# Mutating a minibinder against a TIGR03089 family protein

The target was a TIGR03089 family protein from Propionibacteriales, possibly a single domain of it.

Target sequence: MSELIGARLRRRVRTAGAVPLLTYYEPATGARTELSAVTLLNWVDKTSHLLDELGVQPGDVVRLALAEEAPGHWVTAVWELACWQVGAAVAVGHPAGAALVVTGPAWAAHADADVDVLACSLHPLGLPFGAGLPPTVSDYALEVRGQPDVYPAAPQSGLAPAWSDPERRLSQAELVELDPGPAGSRRLVRPDSPWPTAVEAVLRPLLAGGSAVVVAGPATEDQLARICRDERVLA

Starting binder: RRRRDDDDDDDDDRMNQTHELRDPDTGRATRIELDLVYDPGDDRLVADLTVHDGPTPLALEQIAELREIAARHDIILLRERVR

All structures and outcomes here were computed predictions, untested by experiment.

## 1. L45A

The L45A variant was predicted to bind far worse than the starting design, which was kept. On the binder's third strand, L45 had rested against the target's L142 and R145. With alanine, the binder could not be placed reliably, suggesting that the starting interface depended on leucine's nonpolar bulk.

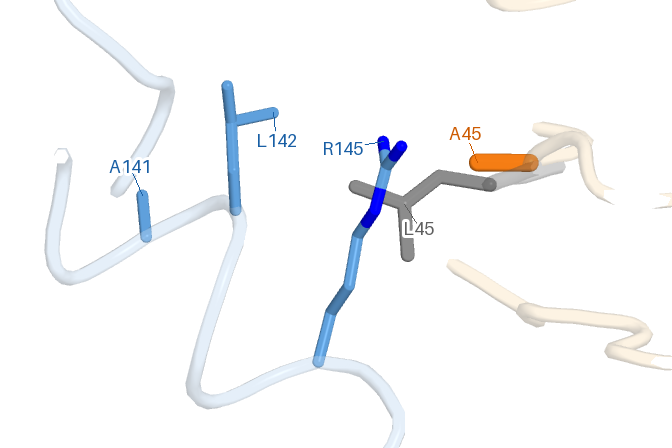
L45A near target A141, L142 and R145, with the old side chain gray, the new one orange and target residues blue. Only one of the repeated predictions is pictured each time, with dashes for its possible hydrogen bonds; some don't hold up in repeat predictions, and the text doesn't count them.

## 2. M15Q and Y38N

Together, M15Q and Y38N weakened predicted binding and were dropped. On the binder's first strand, M15 had nestled against target N42, W43, K46 and R145, whereas polar glutamine only grazed N42, K46 and D149. On the second strand, asparagine replaced tyrosine's packing against target G146 with a faint touch on R145. Either loss could have mattered.

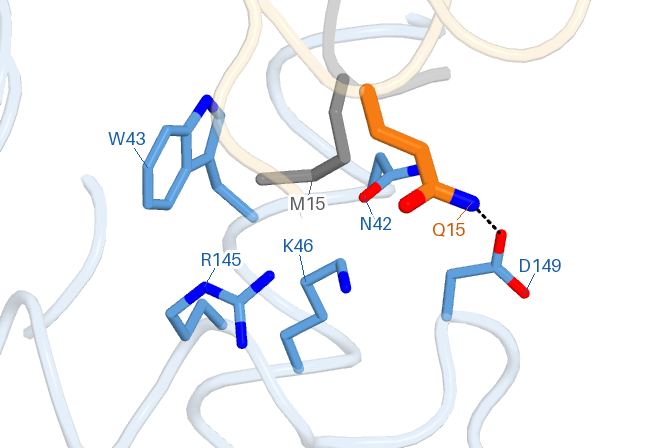
M15Q with target N42, W43, K46, R145 and D149.

## 3. N16D

N16D was a neutral change in the predictions, so the starting design remained the best design so far. This first-strand position went from brushing target T39 to hydrogen bonding with it through the backbone, with no evident benefit.

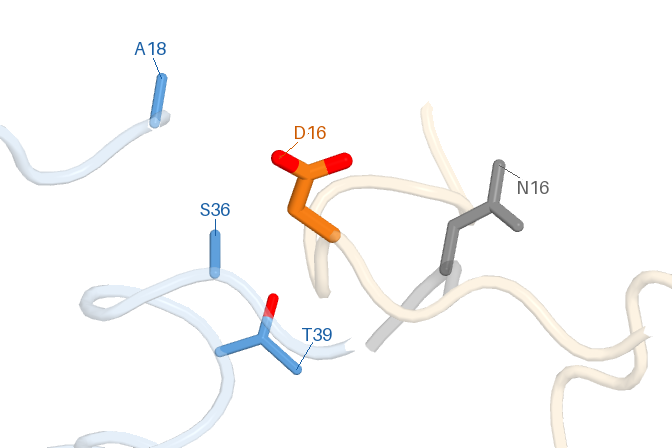
N16D near target A18, S36 and T39, with the old binder superimposed on the new pose.

## 4. H19V and R72A

H19V with R72A increased predicted affinity, giving a new best design so far. First-strand H19 had hydrogen bonded to target T33 and the P124 backbone. Valine instead lay against target P124 and L125, a plausible nonpolar match. On the binder's second helix, R72A exchanged packing against target A131 for slight contact with G130. Neither mutation was tested alone.

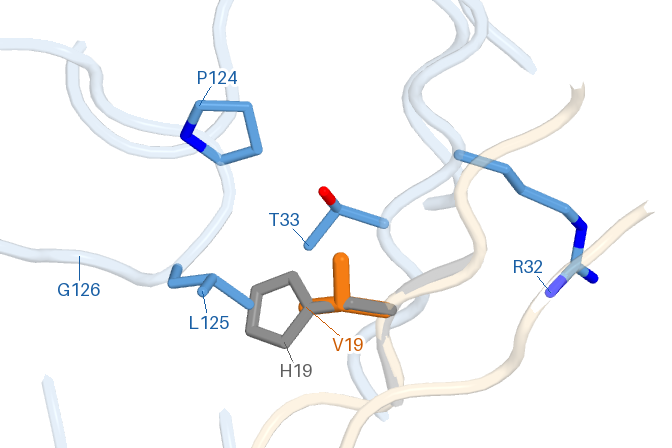
H19V with target R32, T33, P124, L125 and G126.

## 5. D13E, R14F and H73N

For D13E, R14F and H73N, the computed change in binding was negligible, and none was kept. On the binder's first strand, E13 lost aspartate's light touch on target T39, while F14 retained contact with N42 and added V38. On the second helix, asparagine reproduced histidine's packing against target P128 and L142 and its hydrogen bond to the F129 backbone.

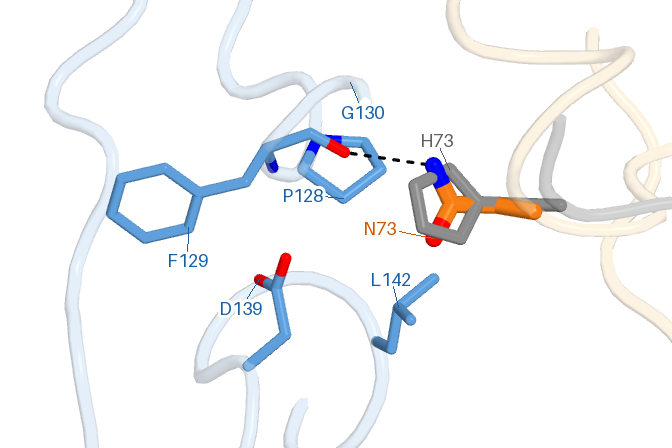
H73N with target P128, F129, G130, D139 and L142.

## 6. Q17M, L36R and H73N

After Q17M, L36R and H73N, predicted affinity was far lower, and the candidate was discarded. First-strand M17 could not preserve glutamine's hydrogen bond to target W43. Second-strand L36 had packed against target R145 and made a backbone hydrogen bond to it, but arginine bonded to the L125 backbone instead, perhaps repelled by R145's positive charge.

The hydrogen bonds from binder position 73 to target F129 and from binder E65 to target H123 also vanished. Since H73N had been tolerated in candidate 5, suspicion fell mainly on the other two mutations.

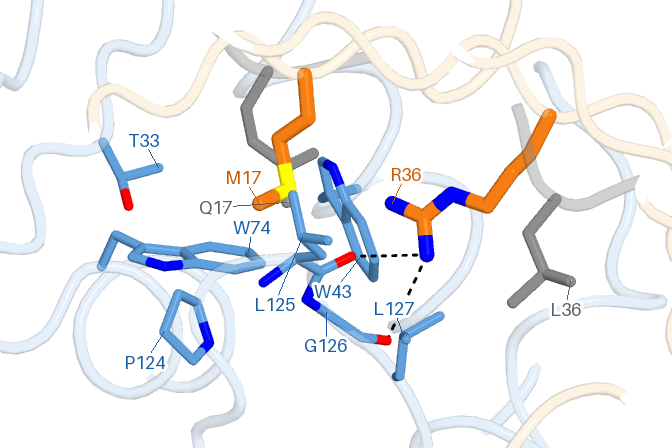
Q17M and L36R with target T33, W43, W74 and P124 through L127.

## 7. L66V

The L66V variant was predicted to bind better and became the best design so far. Both side chains on the binder's second helix contacted target L127. Elsewhere, binder Q17 shifted from target T33 and L35 to L125, V19 reached target A31, and T18 lost its backbone pairing with target E34. The shorter side chain may have let the binder settle more comfortably against the L127 loop.

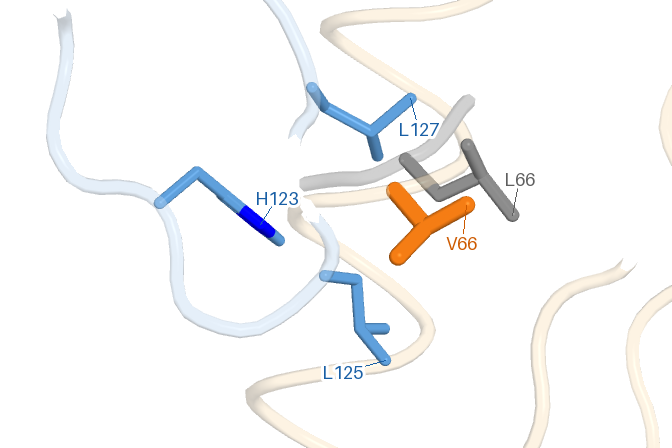
L66V with target H123, L125 and L127.

## 8. I32V and I69L

Combining I32V and I69L weakened predicted binding, so both were dropped. Second-strand V32 still met target L125, while second-helix L69 kept target L127 but exchanged P128 for G130. Binder Q17 and V19 also lost their recently gained contacts. Side-chain shape seemed to matter here, although the two effects could not be separated.

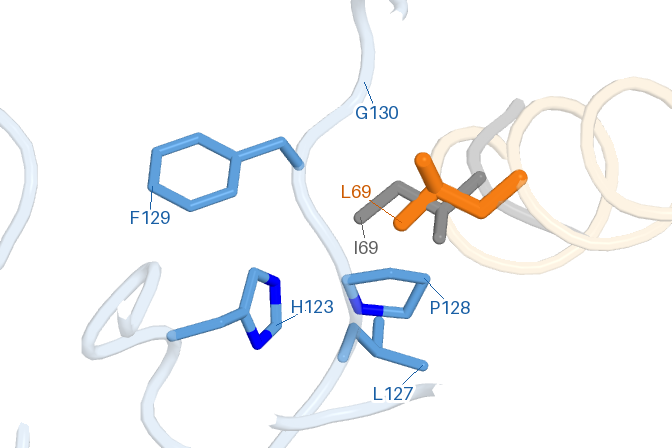
I69L with target H123, L127, P128, F129 and G130.

## 9. D12N and Y38N

The predictions rated D12N with Y38N as neutral, and neither was retained. In a binder loop, D12N removed a negative charge near target D149, while N38 only skimmed target R145 and G146. Salt bridges appeared from binder E20 to target R32 and from binder R22 to target D230, without net gain. Tolerance of Y38N here hinted that M15Q had been the costlier part of candidate 2.

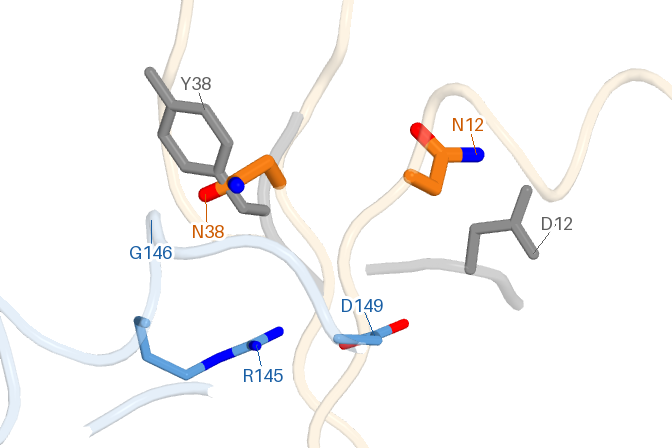
Y38N and D12N with target R145, G146 and D149.

## 10. R22T

R22T did not appreciably alter predicted affinity and was not kept. Threonine removed a positive charge near target R226 and preserved the first strand's backbone hydrogen bond to target G30. That bond needed no particular side chain, which may explain the tolerance.

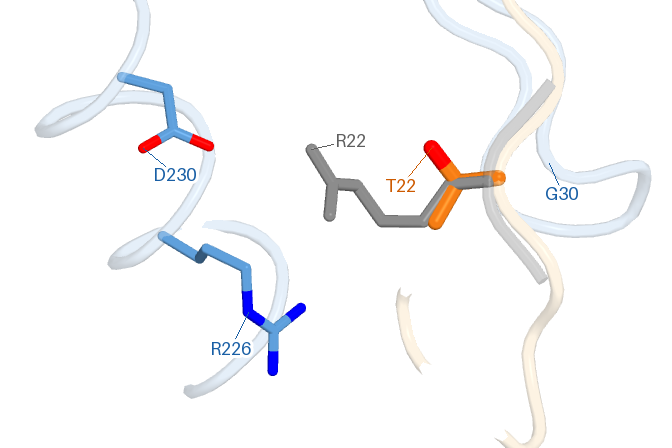
R22T with target G30, R226 and D230.

## 11. Q17A, Y38F and Q62F

Q17A, Y38F and Q62F produced essentially no change in computed binding and were set aside. Binder A17 kept target L125 but lost W43 and W74, while F38 lay against target R145 and G146. On the second helix, F62 replaced a hydrogen bond to target H123 with packing across H123, P124 and L125. Gains and losses may have cancelled.

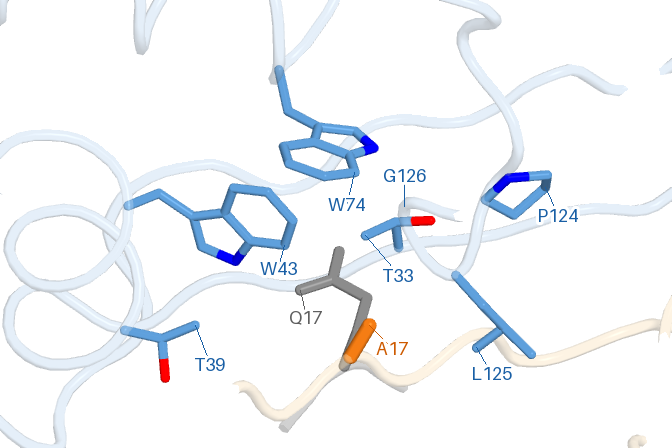
Q17A with target T33, T39, W43, W74, P124, L125 and G126.

## 12. R22T and V66W

After R22T and V66W, predicted affinity was much lower, so both were discarded. Binder T22 again kept its backbone bond to target G30, and W66 still contacted target L127. Because R22T alone had been neutral in the same design, tryptophan was the likely cause, probably being too bulky to sit well against the target loop.

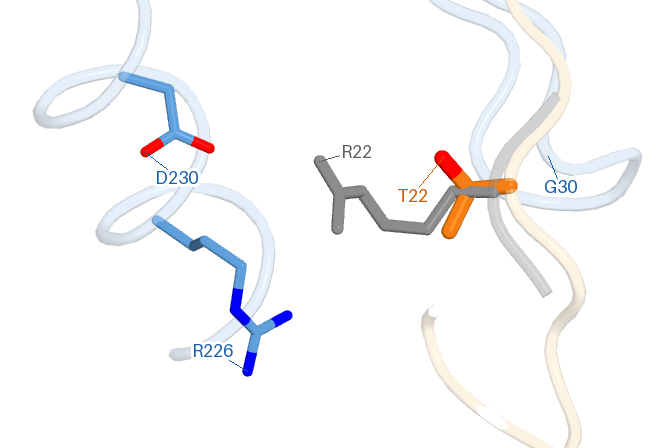
R22T beside target G30, R226 and D230.

## 13. D12R and V19I

The variant carrying D12R and V19I was predicted to bind about equally well and was not adopted. Binder R12 found no lasting partner, despite now having the opposite charge to target D149. I19 kept target P124 and L125 while trading A31 for T33, suggesting room for either branched nonpolar side chain.

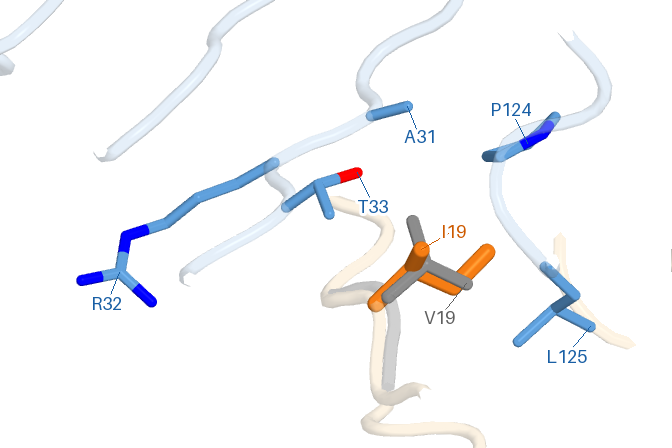
V19I with target A31, R32, T33, P124 and L125.

## 14. L45F

L45F left predicted binding much as it was, so leucine stayed. In this design, binder L45 lay against target R145, and phenylalanine also reached L142. The larger ring was accommodated, but its extra contact brought no apparent advantage.

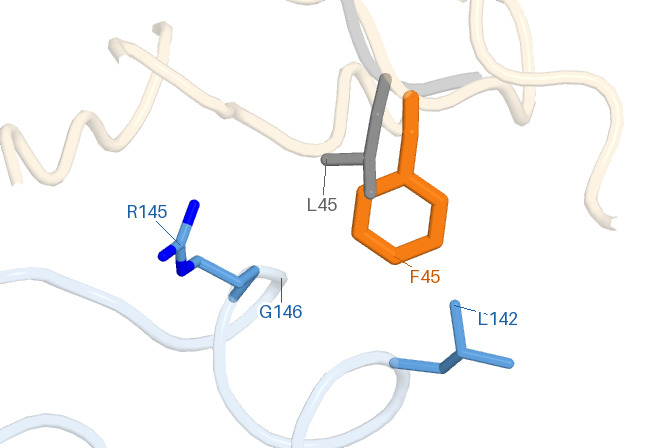
L45F with target L142, R145 and G146.

## 15. D13T and Q62F

D13T with Q62F was a predicted improvement and became the best design so far. Binder T13 removed a negative charge near target D149 and made a backbone hydrogen bond to K46, while binder D12 paired its backbone with D149. F62 again covered target H123, P124 and L125 in place of glutamine's hydrogen bond. Reduced repulsion and broader packing could both have helped.

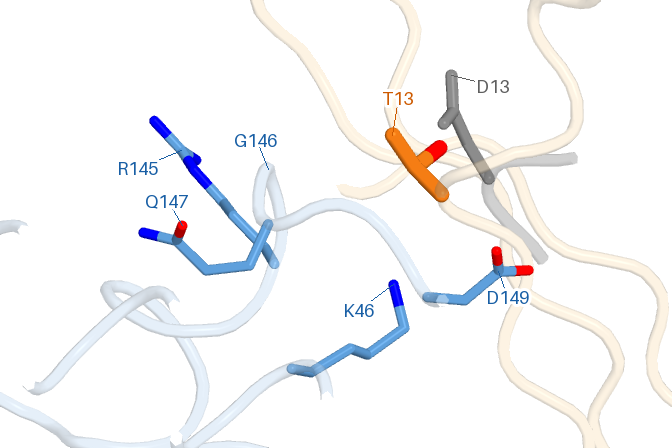
D13T with target K46, R145, G146, Q147 and D149.

## 16. D12R, T13Y and V66I

D12R, T13Y and V66I did not noticeably alter predicted affinity and were left behind. Binder R12 preserved the backbone pairing with target D149, while Y13 gave up the bond to target K46 to lie along G146, Q147 and P148. I66 kept target L127. Isoleucine, like valine, branches near the backbone, a shape that may suit this spot better than leucine's.

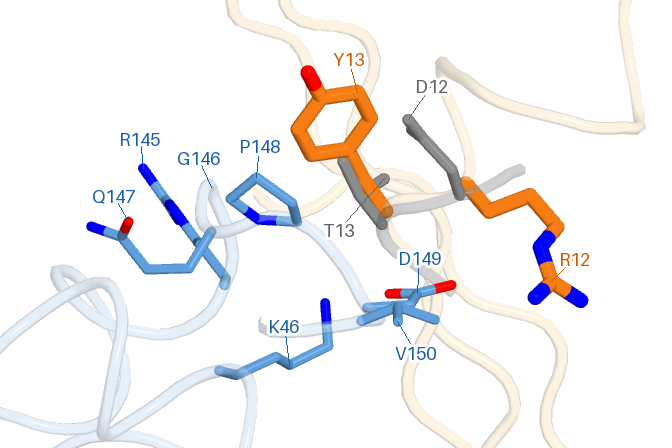
T13Y and D12R with target K46, R145 through D149, and V150.

## 17. R14F and D43N

The computed change for R14F with D43N was negligible, and neither was carried forward. Binder position 14 went from fleeting contacts to backbone hydrogen bonds with target K46 and D149. Binder D12 and T13 lost their bonds to those residues, and T13 bonded to the target's R145 backbone, so the bonds were largely redistributed. Third-strand position 43 had no persistent target contact before or after.

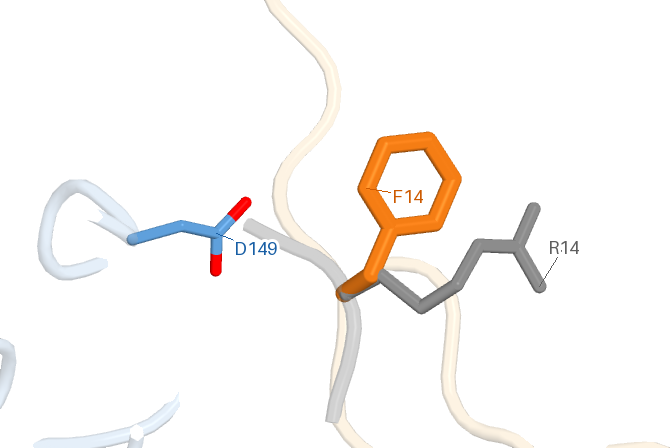
R14F with target D149.

## 18. D10P, E20T and L45A

After D10P, E20T and L45A, predicted affinity was higher, making this the best design so far. P10, in a binder loop, made no lasting target contact, just like the aspartate before it. First-strand T20 preserved glutamate's backbone pairing and packing with target R32, while A45 only grazed target R145. Binder R14 took over backbone bonds to target K46 and D149 from T13 and D12, and T13 bonded to the R145 backbone.

These contacts did not clearly explain the gain. L45A had been very damaging in candidate 1, so the earlier gains or accompanying mutations may have made leucine dispensable.

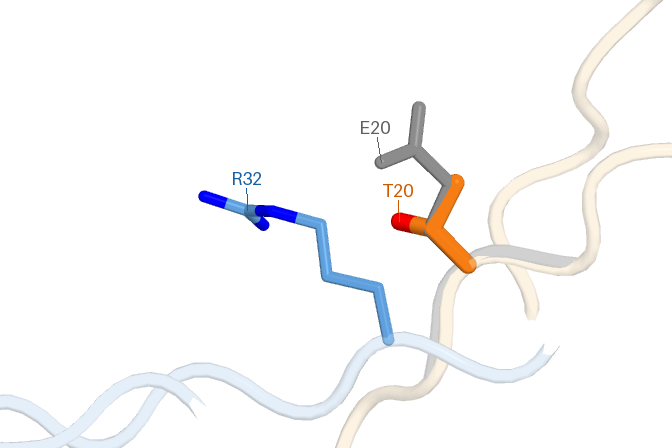
E20T with target R32.

## What the predictions favored

Candidate 18 was the best overall, carrying D10P, D13T, H19V, E20T, L45A, Q62F, L66V and R72A. It was predicted to bind far better than the starting design, with a confidently modelled interface.

Final binder: RRRRDDDDDPDDTRMNQTVTLRDPDTGRATRIELDLVYDPGDDRAVADLTVHDGPTPLALEFIAEVREIAAAHDIILLRERVR

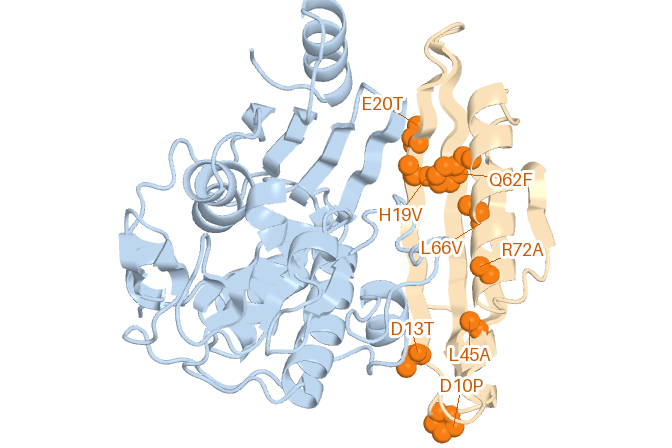
The final complex, with the target pale blue, the binder pale orange and side chains that differ from the start as orange spheres.

The predictions favored well-fitted nonpolar side chains along the target's H123–P128 loop: valine or isoleucine at binder positions 19 and 66, phenylalanine at 62, and the original L34 and I69. Only L66V improved the prediction as a lone mutation. Binder E65 and H73 added hydrogen bonds to target H123 and F129.

On the binder's first strand, the favored design kept M15 against target W43, K46 and R145, with Q17 hydrogen bonded to W43 and uncharged threonine at 13. Positions 14, 20 and 22 bonded through their backbones and tolerated different side chains. Binder Y38 and D43 met target R145 through packing and a salt bridge, respectively.

The predictions argued most clearly against tryptophan at binder position 66. They also cautioned against M15Q, L36R with Q17M, and I32V with I69L, all tested only in combinations. Alanine at 45 was acceptable in the final design but was one to avoid in the starting sequence.